# Antibody variants against the tryptophan RNA-binding attenuation protein

The target is the tryptophan RNA-binding attenuation protein from Bacillales: MLADPVERAHQKRKVRKVSVTISTDDLELPCPHCNGEKYVILNEEKAACPKCDGRGVILTALGQTLLHFIKKHS

The starting antibody Fv, numbered sequentially along each chain: VH: QVQLVQSGAEVKKPGASVKVSCKAFGYTFTDYNIHWVRQAPGQGLEWVGWISPNSGYTNYAQKFQGRVTMTRDTSISTAYMELSRLRSDDTAVYYCAREEIYFNSLDIWGQGTMVTVSS VL: DIQMTQSPSSVSASVGDRVTIACRASESIDNYLNWYQQRPGKAPQLLILAASLLESGVPSRFSGSGSGTDFTLTINSLQPEDFATYYCQQLFKSPGTFGGGTKLEIK

Backbone model:
């Protein structure tokens, strides 16, 4: 019935725990240069958007923070 | 090791042109944009323009429009900046720098190329 | 064009001091603000990206903060190797622009 010290420590850490749902909309936005189209017209032909390199998106601040964290620990 | 290695110092007369090279090592050249930044003696950093090695797309500061041409040769992972109709106030160290597009930051810089324009 | 106004233009400080350098953008650049360190005779080196993220290998005594238009670089417990010129810079909108620089000198 009495919780051991480890279990009590885990209960105090639960007070600090935060559950967060992250969607792709939290991490990226449509590229403002190509407006999400992924390409631009260069000499009447499609070319990959130079701003986003054909990805169609740029990162939000949260997306940048997450990517930086991942690269740091990779 | 990731690095950018630039061509050597140049001495030019007014009215001439200069072409500086920037060779990339240790990464996939077409995955990052290349910027050119110059610094006159005792002065701050001045953005010249950038090129996408992937597409060849370029964008120049208005001050240099019509005098600067940026190109690349993806087969040798090399970017170039050519500045024409040189004048004495073009005397500067010219840097190339790699842009990480997700951060819009210049994370790797070349060693710089001193271009001296004197009559 | 986005003007980057950096202040002060120079600061004289002692080893162990805390130094704060300000950078103001003429219009919002969200958090797309970079800080570079340039030692005499050397190329600039990326110090901080995305306003507050430390580049790999940068000591934790460096920190960056701000968003929108107002940004700061702080150096806690200044070390001899920190005497250099510091530049803020944005590439969020073309043309890319640098602040005028802050020269940090030893007192």
């Amino acid at each position: 019935m009495l919780a051991d010290p480890v279990e009590r420590a885990h209960q105090k850490r639960k007070v600090r725990k935060v559950s967060v749902t992250i969607s792709t909309d939290d991490l990226e936005l449509p590229c403002p240069h190509c407006n999400g189209e992924k390409y631009v017209i260069l000499n009447e032909e499609k070319a990959a958007c130079p701003k986003c390199d054909g990805r169609g998106v740029i990162l939000t601040a949260l997306g940048q923070t997450l990517l930086h964290f991942i690269k740091k620990h990779s | 090791q990731v690095q950018l290695v630039q061509s050597g110092a140049e001495v030019k007369k007014p009215g001439a042109s200069v072409k500086v090279s920037c060779k990339a090592f240790g990464y996939t050249f077409t995955d990052y944009n290349i910027h050119w930044v110059r610094q006159a003696p005792g002065q701050g950093l001045e953005w010249v323009g950038w090129i996408s090695p992937n597409s060849g797309y370029t964008n120049y500061a208005q001050k240099f429009q019509g005098r600067v041409t940026m190109t690349r040769d993806t087969s040798i992972s090399t970017a170039y900046m050519e500045l024409s109709r040189l004048r004495s106030d073009d005397t500067a160290v010219y840097y190339c720098a790699r842009e990480e597009i997700y951060f819009n930051s210049l994370d790797i810089w070349g060693q710089g190329t001193m271009v001296t324009v004197s009559s | 064009d986005i003007q980057m106004t950096q202040s002060p233009s120079s600061v004289s400080a002692s080893v162990g001091d805390r130094v704060t350098i300000a950078c103001r953008a003429s219009e919002s650049i969200d958090n797309y603000l970079n800080w570079y360190q340039q030692r005499p005779g050397k190329a600039p080196q990326l110090l901080i990206l995305a306003a507050s993220l430390l580049e790999s290998g940068v000591p934790s005594r460096f920190s960056g903060s701000g968003s929108g238009t107002d940004f700061t670089l702080t150096i806690n417990s200044l070390q001899p190797e920190d005497f250099a010129t510091y530049y803020c810079q944005q590439l969020f909108k073309s043309p890319g622009t640098f602040g005028g620089g802050t020269k940090l000198e030893i007192k």

All structures and binding outcomes here are computed, with no measurements behind them.

## VH phenylalanine 103 to tryptophan

Problem: VH Phe103, in CDR-H3, rests against the target's helical Gln64, Leu67 and His68. How would binding shift with tryptophan here?

Solution: It would probably not shift, so the start remains the working design. Tryptophan holds only Gln64, and VH Glu100 loses its salt bridge to target Lys71. New VL contacts may compensate.

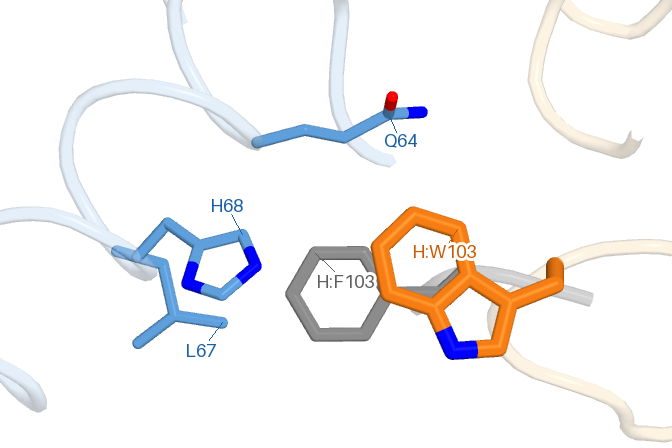
VH phenylalanine 103 to tryptophan, with the old side chain gray, the new orange, and target Gln64, Leu67 and His68 blue. Each close-up shows one of several predicted models, with close polar atoms joined by dashes; the text goes by what most predictions agree on, which may be fewer bonds.

## VL leucine 53 to tyrosine and leucine 54 to histidine

Problem: Both CDR-L2 leucines meet target His68, Leu53 by packing and Leu54 through a backbone hydrogen bond. Do tyrosine and histidine favour or disfavour complex formation?

Solution: Neither, by prediction, and the leucines stay. VL Tyr53 keeps His68 and hydrogen-bonds to target Thr65, while VL His54 makes no lasting contact. Gain and loss may cancel.

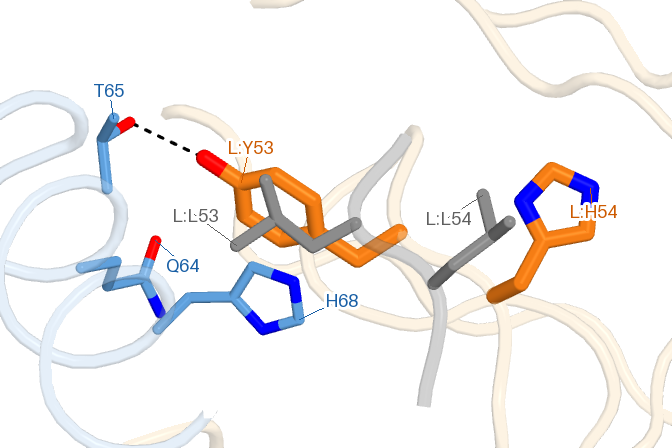
VL leucine 53 to tyrosine and leucine 54 to histidine, with target Gln64, Thr65 and His68.

## VH asparagine 54 to serine and VL tyrosine 32 to isoleucine

Problem: VH Asn54, in CDR-H2, grazes target Ala48 and Asp53. VL Tyr32, in CDR-L1, lies against target Gln64 and hydrogen-bonds to the Leu59 backbone. Judge this variant: does binding drop?

Solution: No, it is predicted to hold steady, and neither mutation is kept. The serine makes no stable contact, and isoleucine, lacking a hydroxyl, only brushes the target. New contacts, including VH Asn33 bonding to the target's Pro50 backbone, may offset this.

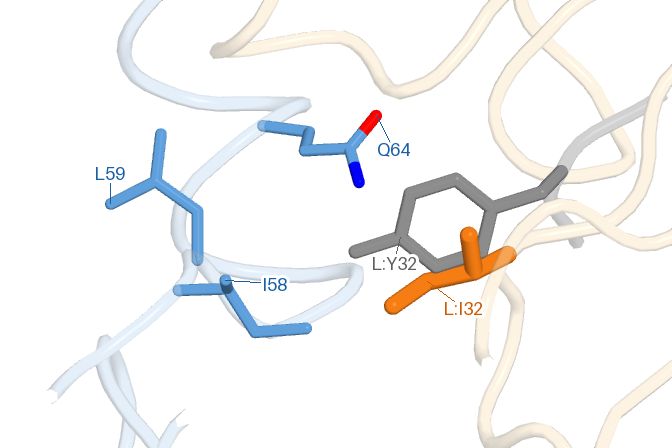
VL tyrosine 32 to isoleucine, with target Ile58, Leu59 and Gln64.

## VL aspartate 30 to glutamate and serine 94 to aspartate

Problem: Neither VL Asp30, in CDR-L1, nor Ser94, in CDR-L3, touches the target consistently. How would binding shift with glutamate and aspartate, respectively?

Solution: It would probably strengthen, and both join the working design. VL Glu30 still lacks a stable partner, while Asp94 just reaches target His33 and Lys51. Attraction between acid and lysine is plausible, but neither mutation is tested alone.

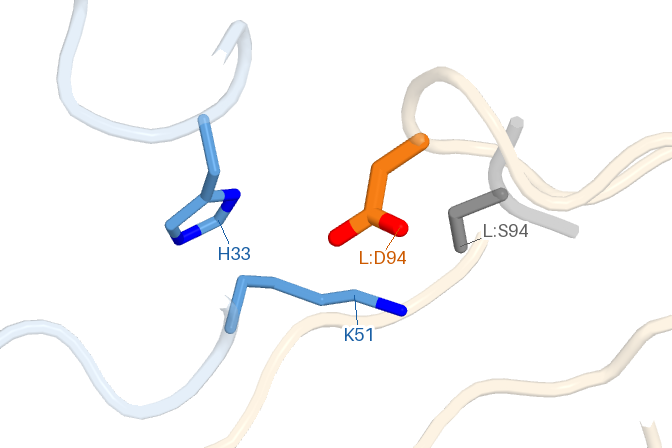
VL serine 94 to aspartate, with target His33 and Lys51.

## VH tryptophan 50 to histidine and VL leucine 54 to tyrosine

Problem: VH Trp50, in CDR-H2, covers the target's loop residues Pro50 and Lys51, and the VL Leu54 backbone bonds to target His68. Is complex formation favoured or disfavoured by these mutations?

Solution: Disfavoured, the prediction says, so both are dropped. VL Tyr54 preserves the backbone bond, but VH His50 loses hold of the loop, probably because its ring is smaller and more polar.

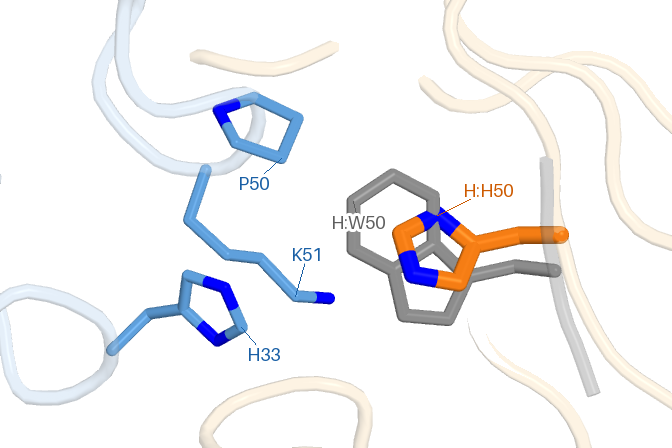
VH tryptophan 50 to histidine, with target His33, Pro50 and Lys51.

## VL lysine 93 to serine

Problem: VL Lys93, in CDR-L3, leans on target Pro32. Judge the serine variant: does binding drop?

Solution: Yes, predicted binding drops, and lysine stays. Serine loses the proline, and other VL packing on target Ile58 and Gln64 goes too. Lysine's long hydrocarbon stem likely supplies a nonpolar surface that serine cannot.

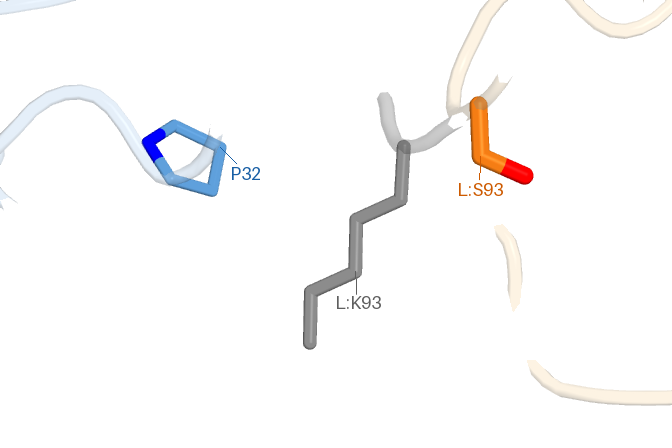
VL lysine 93 to serine, with target Pro32.

## VH asparagine 33 to glutamate and phenylalanine 103 to glutamine

Problem: VH Asn33, in CDR-H1, skims target Pro50, while VH Phe103 sits on target Gln64, Leu67 and His68. How would binding shift with glutamate and glutamine in their places?

Solution: It would likely weaken greatly, and the variant is set aside. The complex cannot be modelled reliably, so no new contacts explain the result. Losing aromatic packing, adding a charge at the interface, or both could be responsible.

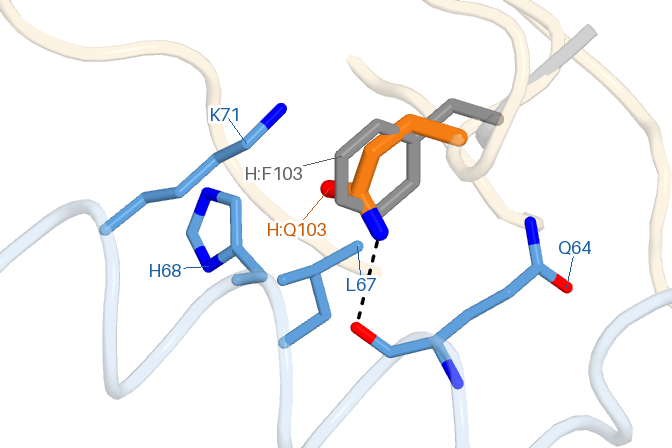
VH phenylalanine 103 to glutamine, with target Gln64, Leu67, His68 and Lys71.

## VH tryptophan 50 to glycine and VL leucine 53 to serine

Problem: VH Trp50 contacts target Pro50 and Lys51, and VL Leu53 contacts target His68. Do glycine and serine favour or disfavour complex formation?

Solution: They are predicted to disfavour it and are not kept. VL Ser53 still meets His68, but glycine has no side chain to cover the loop, and nearby VH Tyr57 lets go of target His33. The missing tryptophan ring is again a suspect.

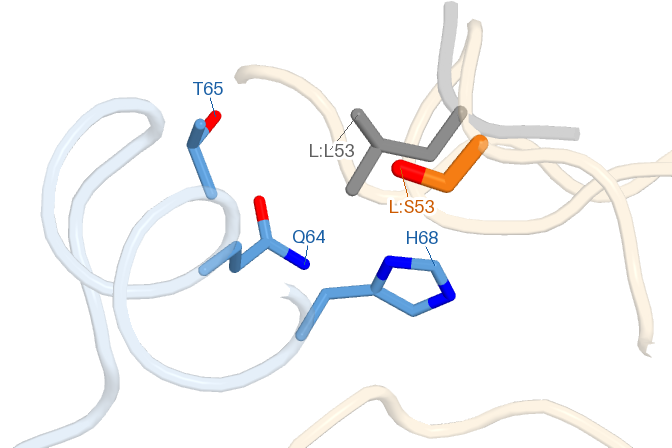
VL leucine 53 to serine, with target Gln64, Thr65 and His68.

## VH isoleucine 101 to lysine and VL aspartate 94 to threonine

Problem: VH Ile101, in CDR-H3, lightly touches target Lys51 and Arg55, as VL Asp94 does target His33 and Lys51. Judge this variant: does binding drop?

Solution: No, it is expected to hold steady, leaving the working design unchanged. VH Lys101 forms a salt bridge with target Asp53, and VL Thr94 grazes only His33. The bridge may merely repay the cost of shedding water, or balance the loss of the aspartate.

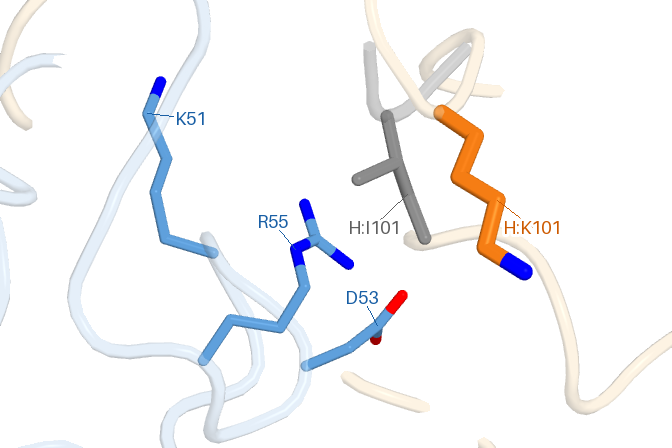
VH isoleucine 101 to lysine, with target Lys51, Asp53 and Arg55.

## VL asparagine 31 to serine

Problem: VL Asn31, in CDR-L1, sits against Ala61 of the target's helix and hydrogen-bonds to its Gln64. How would binding shift if the binder took on serine?

Solution: It would probably strengthen, and serine is carried forward. It keeps Ala61 but shows no bond to Gln64 here, so the contacts do not explain the gain. A smaller side chain may fit more easily beside the helix.

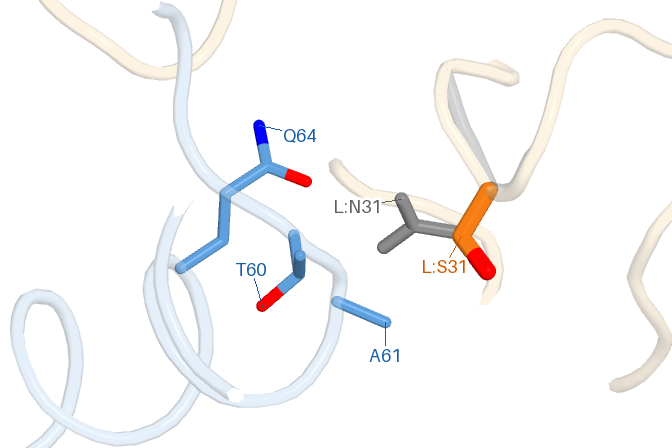
VL asparagine 31 to serine, with target Thr60, Ala61 and Gln64.

## VH asparagine 54 to serine and VL leucine 91 to tyrosine

Problem: Neither VH Asn54 nor VL Leu91, in CDR-L3, has a stable target contact in the working design. Is complex formation favoured or disfavoured by serine and tyrosine?

Solution: Strongly disfavoured, by prediction, and both are discarded. Neither new residue engages the target, yet VL Ser31, Tyr32 and Ala50 lose packing on its helix. Since VH Ser54 appears in an earlier neutral variant, the likelier cause is the bulky tyrosine displacing neighbouring loops.

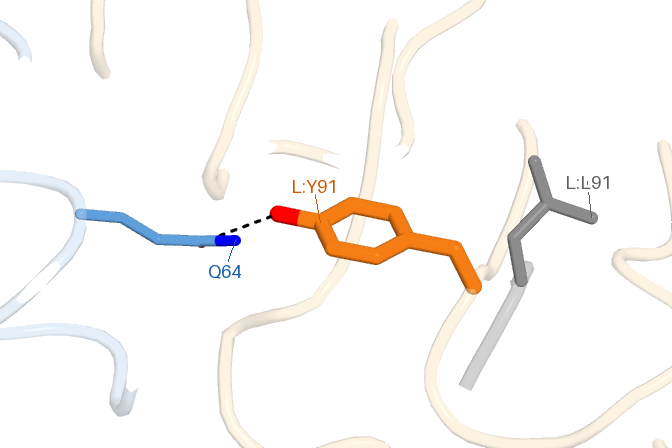
VL leucine 91 to tyrosine, with target Gln64.

## VL phenylalanine 92 to tyrosine and lysine 93 to proline

Problem: In CDR-L3, VL Phe92 nestles against target Leu29, Pro32 and Ile58, and VL Lys93 shares that proline. Judge this variant: does binding drop?

Solution: Yes, it is predicted to drop, so the pair is not adopted. VL Tyr92 keeps target Pro32 and Ile58 but not Leu29, and VL Pro93 has no lasting contact. As with serine at 93, losing the lysine's packing may be the cost, and proline could also constrain the loop.

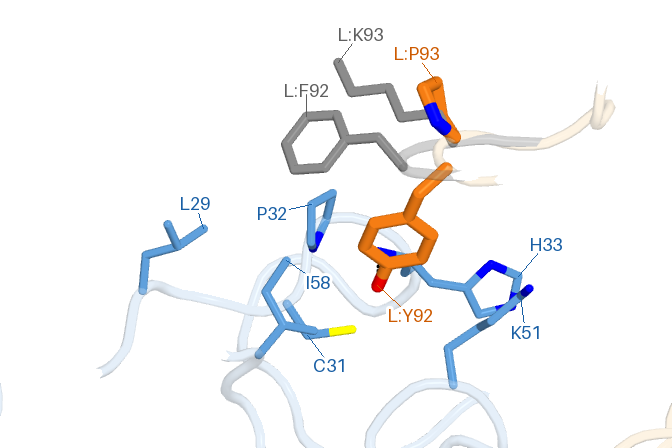
VL phenylalanine 92 to tyrosine and lysine 93 to proline, with target Leu29, Pro32 and Ile58.

## VL tyrosine 32 to isoleucine and aspartate 94 to serine

Problem: VL Tyr32 lies on target Ile58 and Gln64 and bonds to the Leu59 backbone, while VL Asp94 brushes target His33 and Lys51. How would binding shift with isoleucine and serine?

Solution: It would probably not shift, and the working design stands. Isoleucine only skims Leu59 and Gln64, and serine finds no partner. Contacts gained elsewhere, such as VL Ala50 against target Ala61, may compensate.

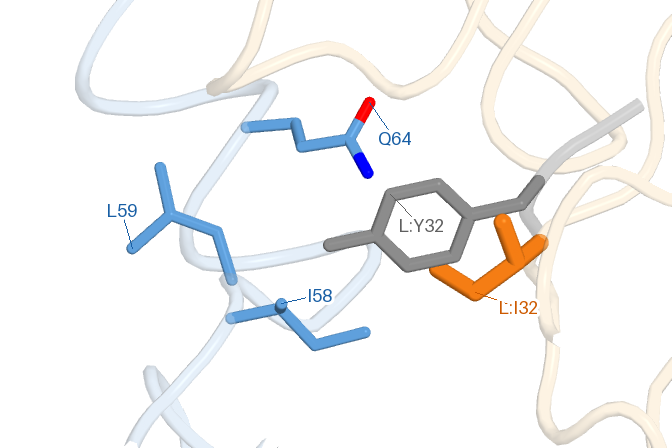
VL tyrosine 32 to isoleucine, with target Ile58, Leu59 and Gln64.

## VH tryptophan 50 to phenylalanine and VL aspartate 94 to histidine

Problem: VH Trp50 spans target Pro50 and Lys51, and VL Asp94 borders target His33 and Lys51. Do phenylalanine and histidine favour or disfavour complex formation?

Solution: They are expected to disfavour it, and neither is kept. Phenylalanine holds only Pro50, histidine just grazes His33, and VH Glu99 loses its salt bridge to target Lys51. A looser grip on that lysine, from either mutation, is a likely reason.

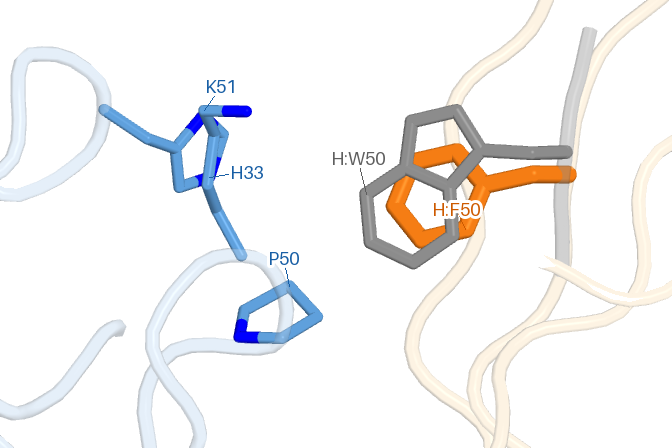
VH tryptophan 50 to phenylalanine, with target His33, Pro50 and Lys51.

## VH asparagine 33 to tyrosine

Problem: VH Asn33 now hydrogen-bonds to the backbone of target Pro50. Judge the tyrosine variant: does binding drop?

Solution: Yes, computed binding drops, and asparagine stays. Tyrosine keeps the bond and adds packing on the proline, but VH Tyr57 trades target His33 and Val40 for Leu42. The large ring seems to gain its contact at a neighbour's expense.

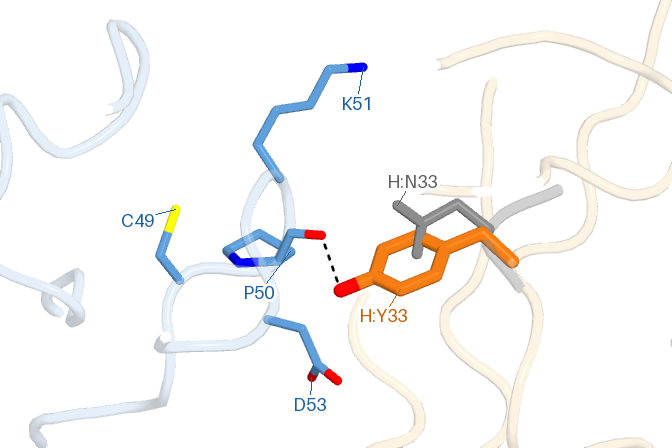
VH asparagine 33 to tyrosine, with target Cys49, Pro50, Lys51 and Asp53.

## VH asparagine 104 to tryptophan and VL phenylalanine 92 to tyrosine

Problem: VH Asn104, in CDR-H3, hardly reaches target Lys51, while VL Phe92 contacts target Leu29, Pro32 and Ile58. How would binding shift with tryptophan and tyrosine?

Solution: It would probably strengthen, and both enter the working design. VH Trp104 fits against target Cys31, Pro32, Lys51 and Ile58 and hydrogen-bonds to the Lys51 backbone. VL Tyr92 retains target Pro32 and Ile58. The tryptophan plausibly fills unused space, although no variant isolates its effect.

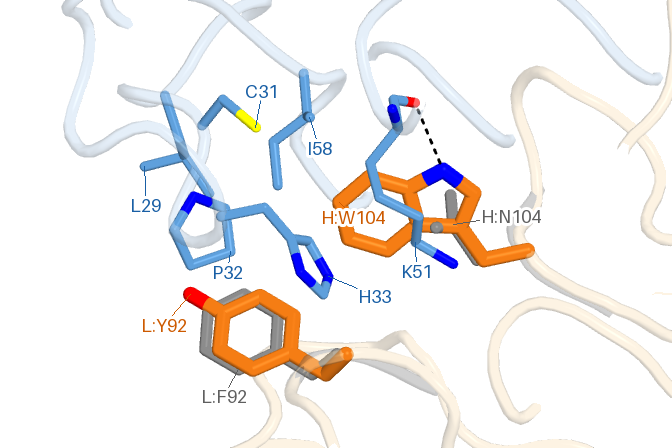
VH asparagine 104 to tryptophan and VL phenylalanine 92 to tyrosine, with target Leu29, Cys31, Pro32, Lys51 and Ile58.

## VH tryptophan 104 to tyrosine and VL leucine 53 to valine

Problem: VH Trp104 bridges target Cys31, Pro32, Lys51 and Ile58, and VL Leu53 lies along target Gln64, Thr65 and His68. Is complex formation favoured or disfavoured by tyrosine and valine?

Solution: Strongly disfavoured in the prediction, so neither is adopted. Tyrosine loses Cys31, Pro32 and the bond to the Lys51 backbone, while valine keeps only His68. Both replacements appear too short to span their patches.

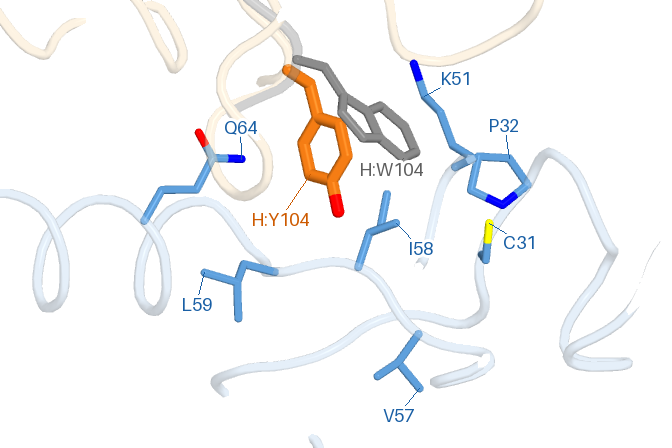
VH tryptophan 104 to tyrosine, with target Cys31, Pro32, Lys51 and Ile58.

## VL serine 31 to asparagine and aspartate 94 to serine

Problem: VL Ser31 touches target Ala61 and by now hydrogen-bonds to Gln64, while VL Asp94 grazes target His33. Judge this variant: does binding drop?

Solution: Yes, predicted binding drops, and the working design is unchanged. Asparagine keeps Ala61 without the bond, and VL Ser94 makes no stable contact. This fits the earlier preference for serine at 31, though position 94 may contribute.

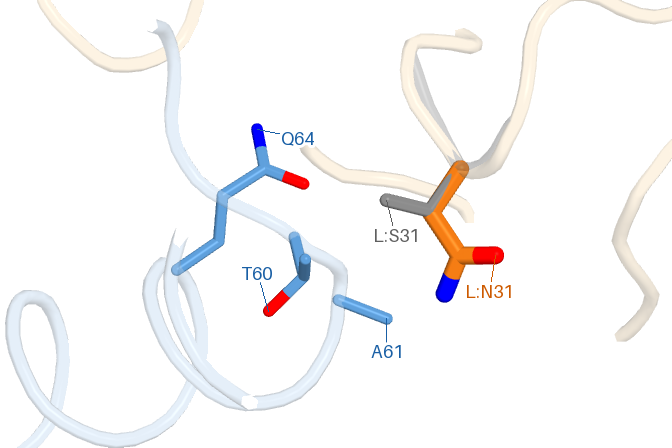
VL serine 31 to asparagine, with target Thr60, Ala61 and Gln64.

## What this target wants from a binder

The best design carries VH asparagine 104 to tryptophan and, in VL, aspartate 30 to glutamate, asparagine 31 to serine, phenylalanine 92 to tyrosine and serine 94 to aspartate. It is predicted to bind far better than the start, with a confidently modelled interface.

Its sequence: VH: QVQLVQSGAEVKKPGASVKVSCKAFGYTFTDYNIHWVRQAPGQGLEWVGWISPNSGYTNYAQKFQGRVTMTRDTSISTAYMELSRLRSDDTAVYYCAREEIYFWSLDIWGQGTMVTVSS VL: DIQMTQSPSSVSASVGDRVTIACRASESIESYLNWYQQRPGKAPQLLILAASLLESGVPSRFSGSGSGTDFTLTINSLQPEDFATYYCQQLYKDPGTFGGGTKLEIK

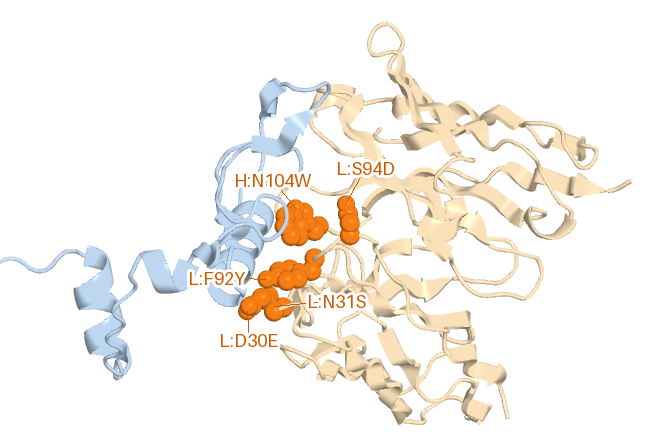
The whole final complex, with the target pale blue, the binder pale orange, and side chains that differ from the start as orange spheres.

Against the target's loops, the predictions favour large aromatic rings. VH Trp50 covers target Pro50 and Lys51, and VH Trp104 links that lysine to target Cys31, Pro32 and the strand residue Ile58. An aromatic at VL 92 and the long VL Lys93 also cover target Pro32, while compact, polar VH Asn33 bonds to the target's Pro50 backbone.

Along the target's helix, they favour hydrophobic packing from VH Tyr102, VH Phe103 and VL Leu53, with a small serine at VL 31. The acids VH Glu99 and Glu100 pair with target Lys51 and Lys71, although these acids, like VH Tyr102, are never varied. VL 32, VL 94 and VH 101 appear more tolerant.

The predictions argue against shrinking either tryptophan, replacing VL Lys93, removing the aromatic ring at VH 103, or placing a bulky tyrosine at VH 33 or VL 91. Of these warnings, only those for VL 93 and VH 33 rest on single mutations, and the others are inferred from pairs.